The target is diaminohydroxyphosphoribosylaminopyrimidine deaminase from Gammaproteobacteria.

Target sequence: MSEKYMLRALEISKNALPRCIPNPPVGCVLVKNGEVVAEGFTQSIGGNHAEVQALESYSASKEGVTAYVTLEPCSFVGRTPACANTLVESGVRHVVVAMLDPDTRNSGKGIEILRQAGVSVQVGLCAEQVSAFLEPYLGQS

Starting minibinder sequence: SLERRFMRLFDEALEAYEAEGGSEAAFARRMRELLRENPEVAGYELYDEYMRILDGILRAAAQ

Co-folded model of the target and the binder:
Amino acid sequence: MSEKYMLRALEISKNALPRCIPNPPVGCVLVKNGEVVAEGFTQSIGGNHAEVQALESYSASKEGVTAYVTLEPCSFVGRTPACANTLVESGVRHVVVAMLDPDTRNSGKGIEILRQAGVSVQVGLCAEQVSAFLEPYLGQS
Amino acid sequence: SLERRFMRLFDEALEAYEAEGGSEAAFARRMRELLRENPEVAGYELYDEYMRILDGILRAAAQ
């Protein structure tokens, strides 16, 4: 697994600020054959999550695609569908997550949705760098 | 609506963000000031979460 893709997702996530608040600034990149083929970051309130933006910008086959996402995909439905379910339905088979979502409504459940659907999930890539960036924006849950 | 009033304050805080070259601390200082000056928006469902996030941004900037 390449740290460079997660660090790119982290850099892209900074574009979400400040419009994403109170939602955390999340970044997502889709990688196929060693190339970034799509990117996304958290939009404003009521807008797309990072994963959805990335998936909507990539219309080709998801075969061989790995999604790198800075924060655990959400497992609950709010104003938008749960991102973990959207990833499952997209056909992406490999997901790399930098850190779990500390929100008690999610906290591992997003990973669980992905794994139960047969998606390969790695957690922890670049966790220190990503958690240091996200800490001010996650709030107390 | 409380949401509309809240979002107008948000838009005003974005002006400070842009004026200081994309500074999250400038946004957070201005938004917190606006929220304190407009206590009627405290009933907005996201108000408390917003205030907590703004405080977090300012704490990080002070380090």

All structures and binding outcomes here come from computational prediction, and none has been measured.

Once Phe27→Leu and Glu45→Leu are in the sequence, predicted affinity is about unchanged, and the starting design remains the parent. Phe27, in the binder's second helix, lies against target Pro18 and Ile21, while the smaller leucine reaches only Pro18. Binder Glu45, in a loop, gives up its salt bridge to target Arg79, which suggests that this charge pair is dispensable.

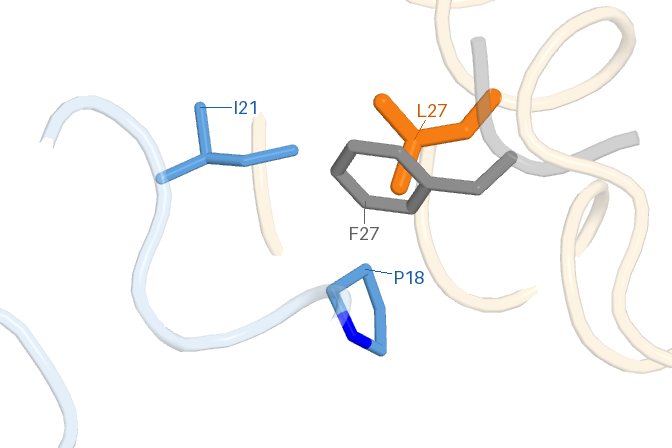
Phe27→Leu beside target Pro18 and Ile21, with the old side chain in gray, the new one in orange and target residues in blue. Throughout, dashed lines are the polar contacts of just the one model drawn; the text counts only contacts that most of the models share.

When you put Phe10→Tyr into the binder, predicted affinity falls, and the mutation is dropped. Phe10, in the first helix, rests against target Arg19. With tyrosine there, the binder cannot be placed reliably on the target. The only difference is a hydroxyl, so the site may lack room or a hydrogen-bonding partner for it.

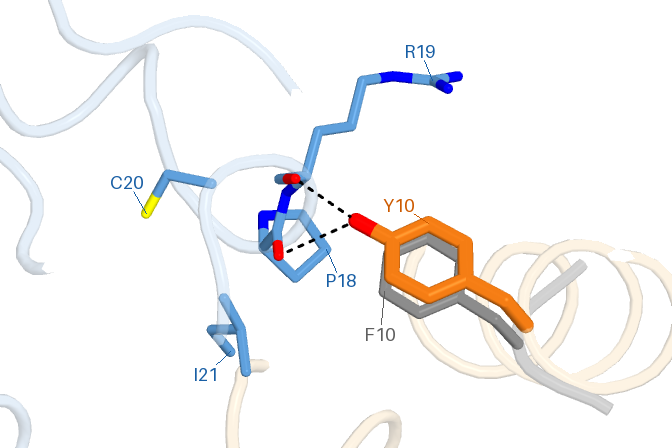
Phe10→Tyr with target Pro18, Arg19, Cys20 and Ile21.

The candidate carrying Leu14→Lys and Phe27→Ile has far lower predicted affinity than the parent and is discarded. Binder Leu14 normally covers target Pro18 and Arg19, and binder Phe27 covers Pro18 and Ile21, but the candidate has no trustworthy binding arrangement. Lysine would bring a positive charge next to Arg19, and isoleucine has less reach than phenylalanine. Either could be responsible.

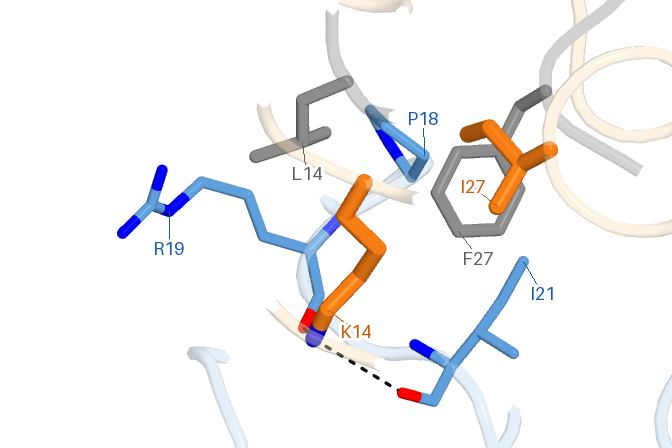
Leu14→Lys and Phe27→Ile with target Pro18, Arg19 and Ile21.

Predicted affinity after Arg5→Ala and Glu49→Ala stands about level with that of the parent, which is kept. Position 5, in the binder's first helix, has no lasting contact with the target as either residue. In the fourth helix, Ala49 touches target Pro22 just as Glu49 does, so that contact appears not to need the carboxylate.

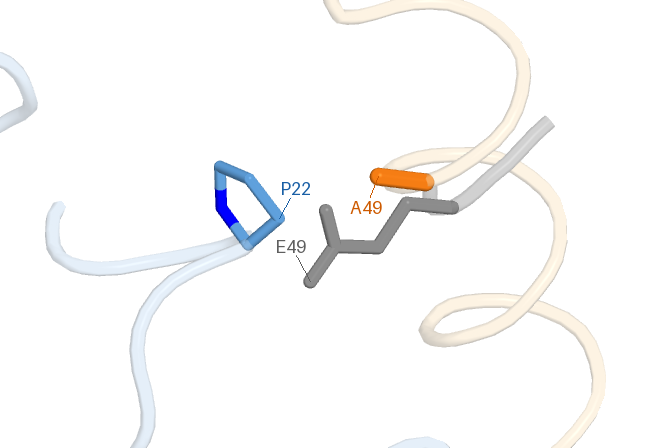
Glu49→Ala next to target Pro22.

Following Tyr17→Phe, the modelled complex is about equally stable, and the parent stays. Tyr17, in the binder's first helix, lies against target Pro18 and hydrogen-bonds to the backbone of target Leu17. Phenylalanine loses that bond but makes nonpolar contact with both residues. The ring seems to matter more here than the hydroxyl.

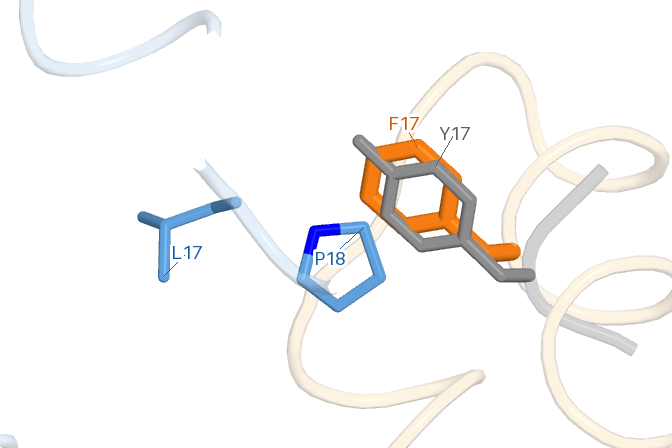
Tyr17→Phe with target Leu17 and Pro18.

Once Leu46→Arg is in the sequence, affinity is expected to be much the same, so the mutation is not adopted. Leu46, in a binder loop, sits against target Pro22, whereas arginine only grazes target Pro22, Asn23 and Ile45. Binder Phe10 also picks up target Ile21. Position 46 behaves like an edge of the interface, where a charge can remain in solvent.

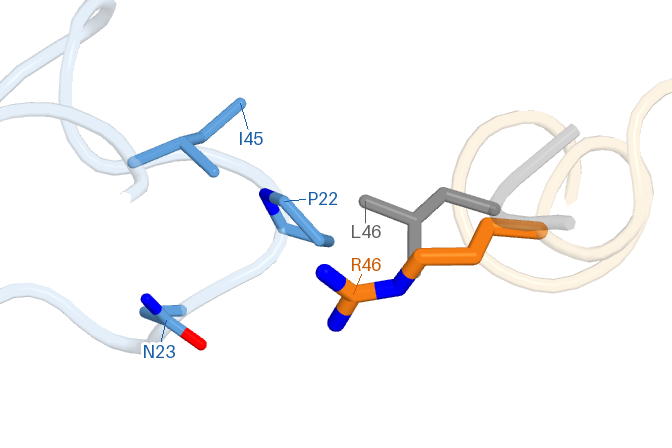
Leu46→Arg with target Pro22, Asn23 and Ile45.

When you put Glu49→Trp and Ile53→Arg into the binder, predicted affinity falls sharply, and both are rejected. In the parent's fourth helix, Glu49 touches target Pro22, and Ile53 fits against target Ile21 and Tyr137. The candidate finds no dependable position on the target. Burying a charge among those hydrophobic residues is probably costly, though the bulky tryptophan may share the blame.

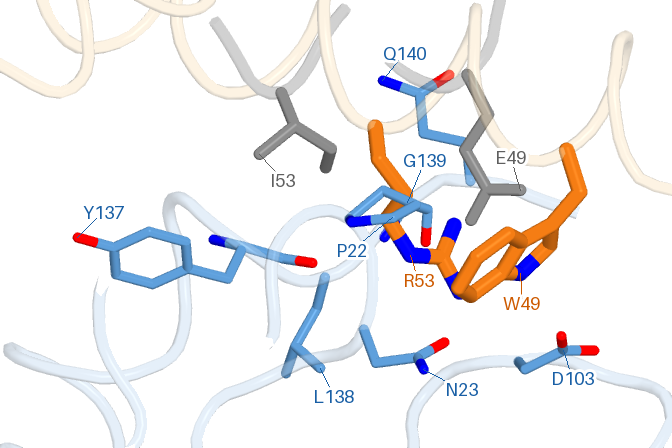
Ile53→Arg and Glu49→Trp with target Pro22, Asn23, Asp103, Tyr137, Leu138, Gly139 and Gln140.

The candidate with Glu49→Trp and Gly56→Val has lower predicted affinity than the parent and is set aside. Gly56, also in the binder's fourth helix, only brushes target Pro136, and once more the docking becomes uncertain. Tryptophan may be too large beside target Pro22, or valine may crowd Pro136. The two effects cannot be separated.

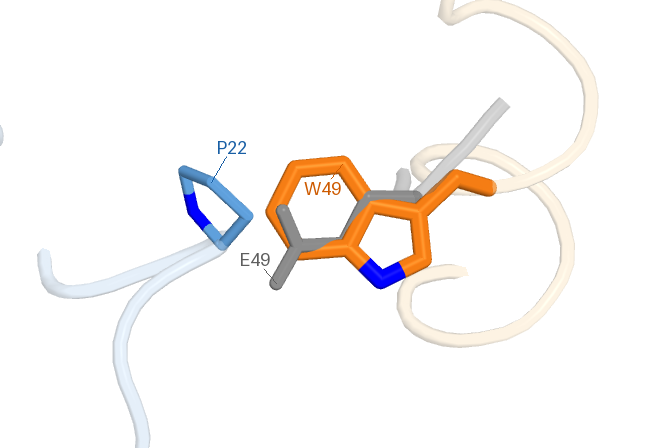
Glu49→Trp next to target Pro22.

Predicted affinity after Glu24→Leu stands roughly level with that of the parent, which continues unchanged. Glu24, in the binder's second helix, touches target Leu17, and leucine extends this to Pro18. Binder Glu18 gains a salt bridge to target Arg19, but binder Phe27 loses target Ile21 and binder Ala60 loses target Pro136. The gains and losses may simply cancel.

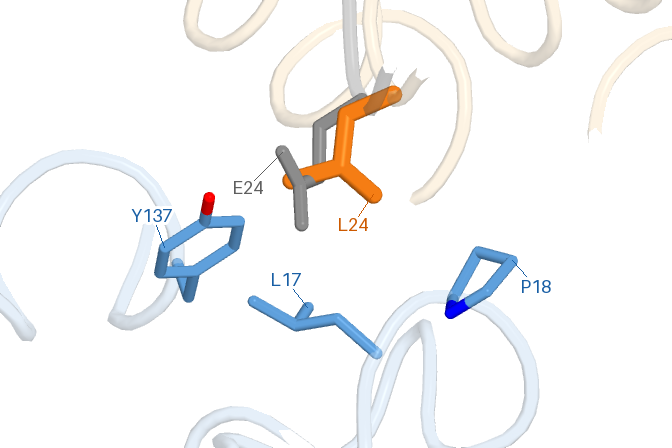
Glu24→Leu with target Leu17, Pro18 and Tyr137.

Following Glu49→Ala and Gly56→Ala, the modelled complex is less stable, and neither mutation is kept. Binder Ala56 makes fuller contact with target Pro136 than glycine does, while binder Ala49 no longer stays against target Pro22. Since Glu49→Ala was tolerated alongside Arg5→Ala, suspicion falls on the added methyl at 56, which may prop the helix away from the target.

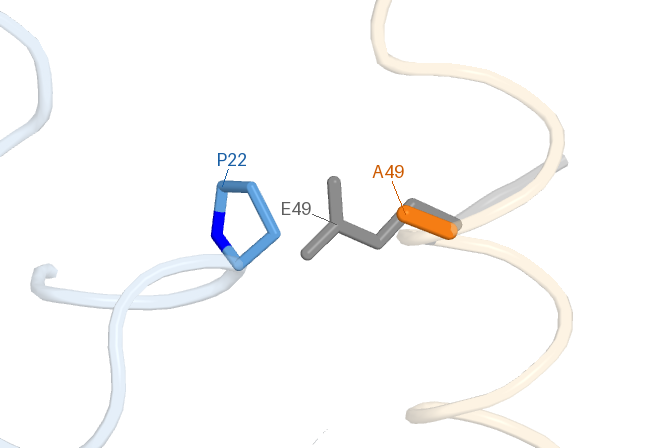
Glu49→Ala with target Pro22.

Once Tyr50→His and Ala60→Arg are in the sequence, predicted affinity is higher, and this candidate becomes the parent. Both sit in the binder's fourth helix. His50 keeps tyrosine's contacts with target Ile21 and Pro22 but not its hydrogen bond to the Ile21 backbone. Where Ala60 meets only target Pro136, Arg60 also lies along Phe133 and hydrogen-bonds to the backbone of Ala132 and Phe133. Target Ile21, meanwhile, trades binder Phe27 for Phe10. Arginine is well suited to reaching backbone carbonyls and offers a plausible explanation, but the gain belongs to the pair.

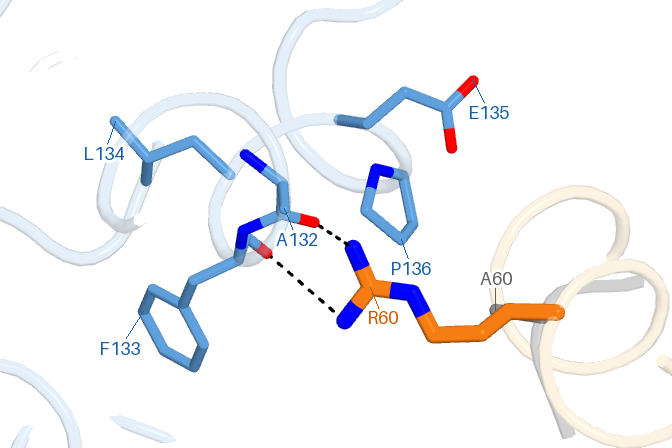
Ala60→Arg with target Ala132, Phe133, Leu134, Glu135 and Pro136.

When you put Phe10→Trp and Ile57→Val into this parent, predicted affinity drops steeply, and both are discarded. Binder Phe10 now touches target Arg19 and Ile21, and Ile57, in the binder's fourth helix, leans on target Tyr137. No reliable complex emerges for the candidate. Tryptophan may overfill the first site, and the shorter valine may underfill the second.

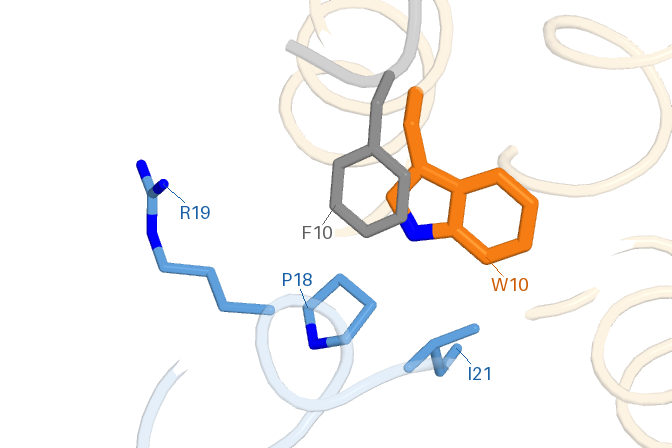
Phe10→Trp with target Pro18, Arg19 and Ile21, shown with the candidate overlaid on the parent's pose.

The candidate combining Arg52→Leu and Ile53→Leu has much lower predicted affinity than the parent and is not carried forward. Binder Leu52 still touches target Gly139, and binder Leu53 still meets target Ile21, Pro22 and Tyr137. One turn along the helix, however, binder Ile57 loses Tyr137. Altered branching at 53 could disturb that fit, but the contacts do not fully explain so large a drop.

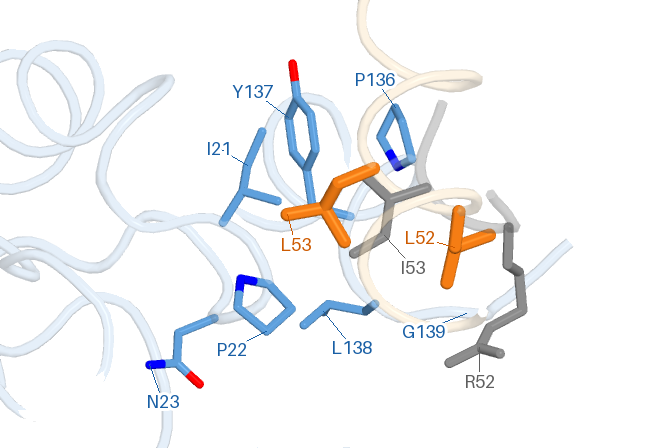
Ile53→Leu and Arg52→Leu with target Ile21, Pro22, Asn23, Pro136, Tyr137, Leu138 and Gly139.

Predicted affinity after Leu14→Met stands about level with that of the parent, so leucine stays. Methionine covers the same target residues, Pro18 and Arg19. This first-helix position appears to accept either nonpolar side chain of similar size.

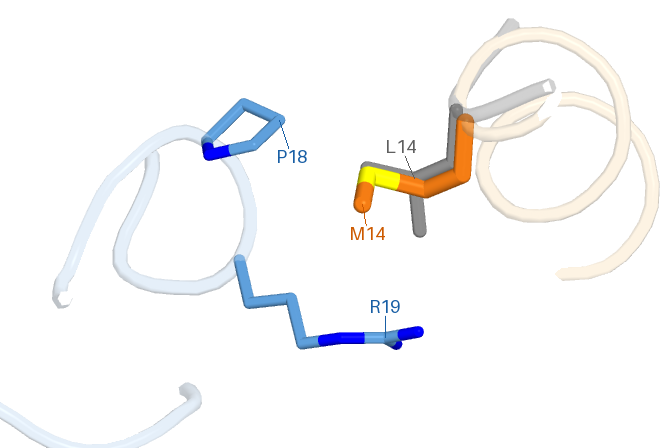
Leu14→Met with target Pro18 and Arg19.

Following Glu49→Ser and His50→Tyr, the modelled complex is less stable, and the parent is retained. Binder Ser49 still touches target Pro22, as binder Leu46 now does too, and Tyr50 restores the hydrogen bond to the backbone of target Ile21. In the binder's first helix, though, Phe10 loses target Ile21 and Leu14 loses target Arg19. The recovered bond does not appear to compensate, although neither mutation can be blamed alone.

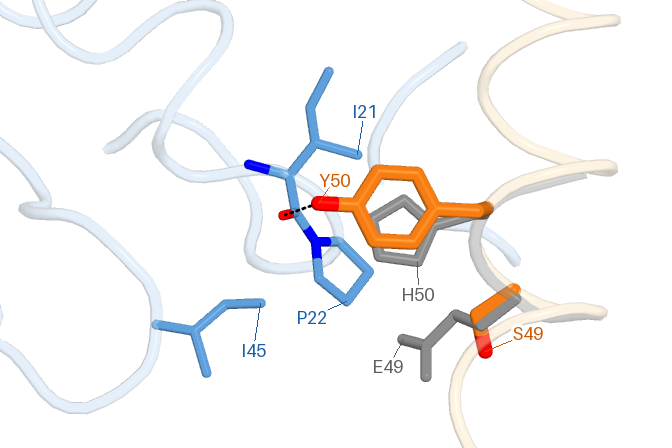
His50→Tyr and Glu49→Ser with target Ile21, Pro22 and Ile45.

Once Phe10→Glu and Ile57→Met are in the sequence, predicted affinity is far lower, and the candidate is rejected. Despite its complementary charge, binder Glu10 does not pair with target Arg19 and only skims target Ile21. Binder Met57 contacts Ile21 instead of target Tyr137, and binder Arg60 loses its hydrogen bonds to the target backbone. Both the first and fourth helices seem to be less well seated.

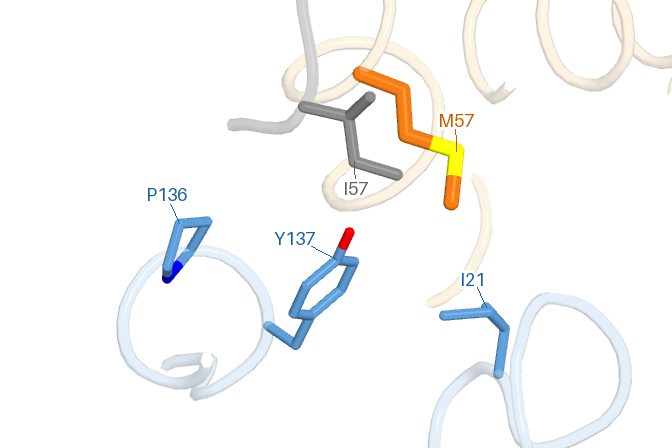
Ile57→Met with target Ile21, Pro136 and Tyr137.

When you put Phe10→Ile and Arg60→Gly into the binder, predicted affinity falls a long way, and neither is kept. Binder Ile10 leaves target Arg19 and Ile21 and just brushes Ile45, while Gly60 holds none of arginine's contacts. The binder shifts, and its Ile53 and Ile57 come away from target Tyr137. New salt bridges, from binder Glu3 to target Arg79 and from binder Asp11 to target Arg19, apparently cannot replace the lost packing.

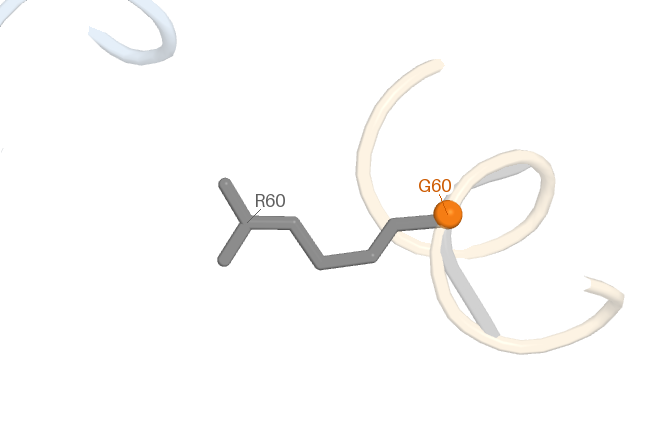
Arg60→Gly, with the parent overlaid on the candidate's pose and no target residue near enough to draw.

The candidate with Tyr17→Trp has higher predicted affinity than the parent and replaces it. Binder Trp17 keeps the contact with target Pro18 without tyrosine's hydrogen bond to the backbone of target Leu17, and binder Glu24 now lies against target Tyr137. Phenylalanine was neutral at this position, so the benefit probably comes from the larger ring, which offers proline a broader face.

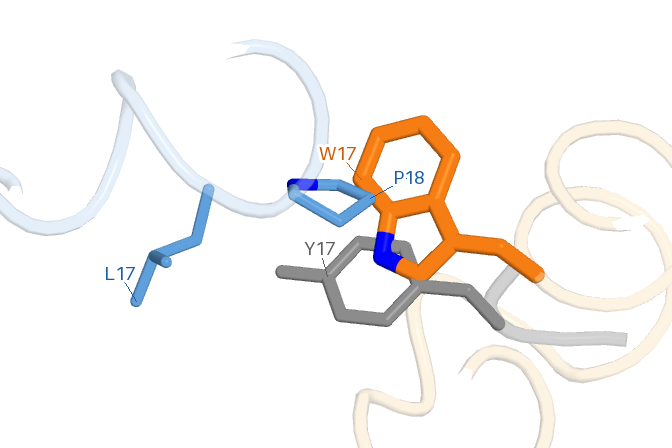
Tyr17→Trp with target Leu17 and Pro18.

Predicted affinity after Glu24→Ile and Glu49→Ala stands above that of the parent, and both mutations are adopted. Binder Glu24 touches and hydrogen-bonds to target Tyr137, whereas Ile24 settles against the nonpolar target Leu17 and Pro18. Binder Ala49 keeps target Pro22. Binder Arg60 gains a salt bridge to target Glu135 and loses its bond to the Phe133 backbone, while binder Phe10 releases target Ile21 and binder Arg52 releases the backbone of target Leu138. Similar mutations were neutral in the starting design, so the gain may depend on the combination or on the newer parent.

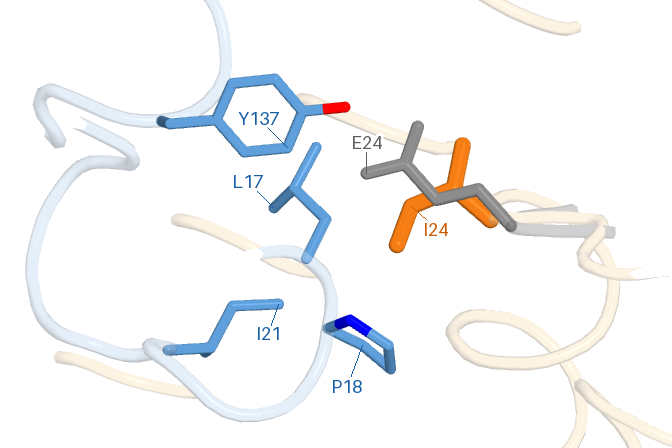
Glu24→Ile with target Leu17, Pro18, Ile21 and Tyr137.

This candidate is the best overall. It carries Tyr17→Trp, Glu24→Ile, Glu49→Ala, Tyr50→His and Ala60→Arg, has a confidently modelled interface, and is predicted to bind far better than the starting design.

Final sequence: SLERRFMRLFDEALEAWEAEGGSIAAFARRMRELLRENPEVAGYELYDAHMRILDGILRRAAQ

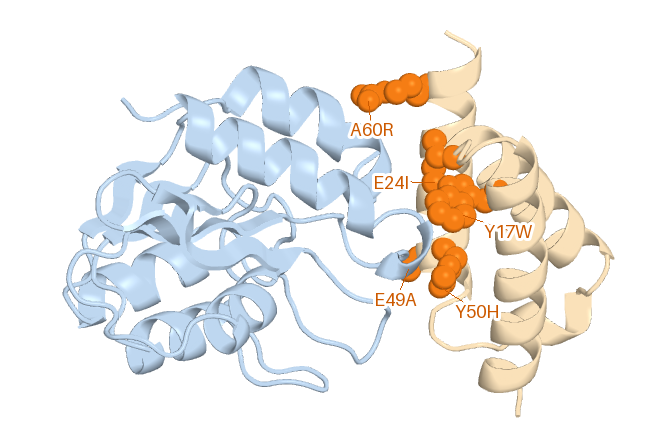
The whole final complex, with the target in pale blue, the binder in pale orange and side chains that differ from the start as orange spheres.

The predictions favor a largely nonpolar cover over the target's stretch from Leu17 to Pro22. Binder Leu14, Trp17, Ile24 and Phe27 surround target Pro18, with a large aromatic preferred at 17 and either leucine or methionine accepted at 14. Binder Phe10 belongs against target Arg19. Every candidate that replaces it is predicted to bind less well, though only tyrosine is tested alone.

Along the binder's fourth helix, the predictions favor Ala49 against target Pro22, His50 against Ile21 and Pro22, and isoleucines at 53 and 57 against Tyr137, with Ile53 also bridging to Ile21 and Pro22. Glycine at 56 leaves room for target Pro136. Charged binder residues serve at the rim: Arg60 reaches target Glu135 and the Ala132 backbone, Arg59 bonds to the target Ser141 backbone, and Glu18 pairs with target Arg19.

The predictions argue against charge at binder positions 10, 14 and 53, tryptophan at 49, added bulk at 56, and even conservative substitutions at 53 and 57, although these warnings come from paired mutations. Across the candidates, they favor preserving the close fit around target Pro18, Ile21 and Tyr137 over adding a salt bridge or hydrogen bond at its expense.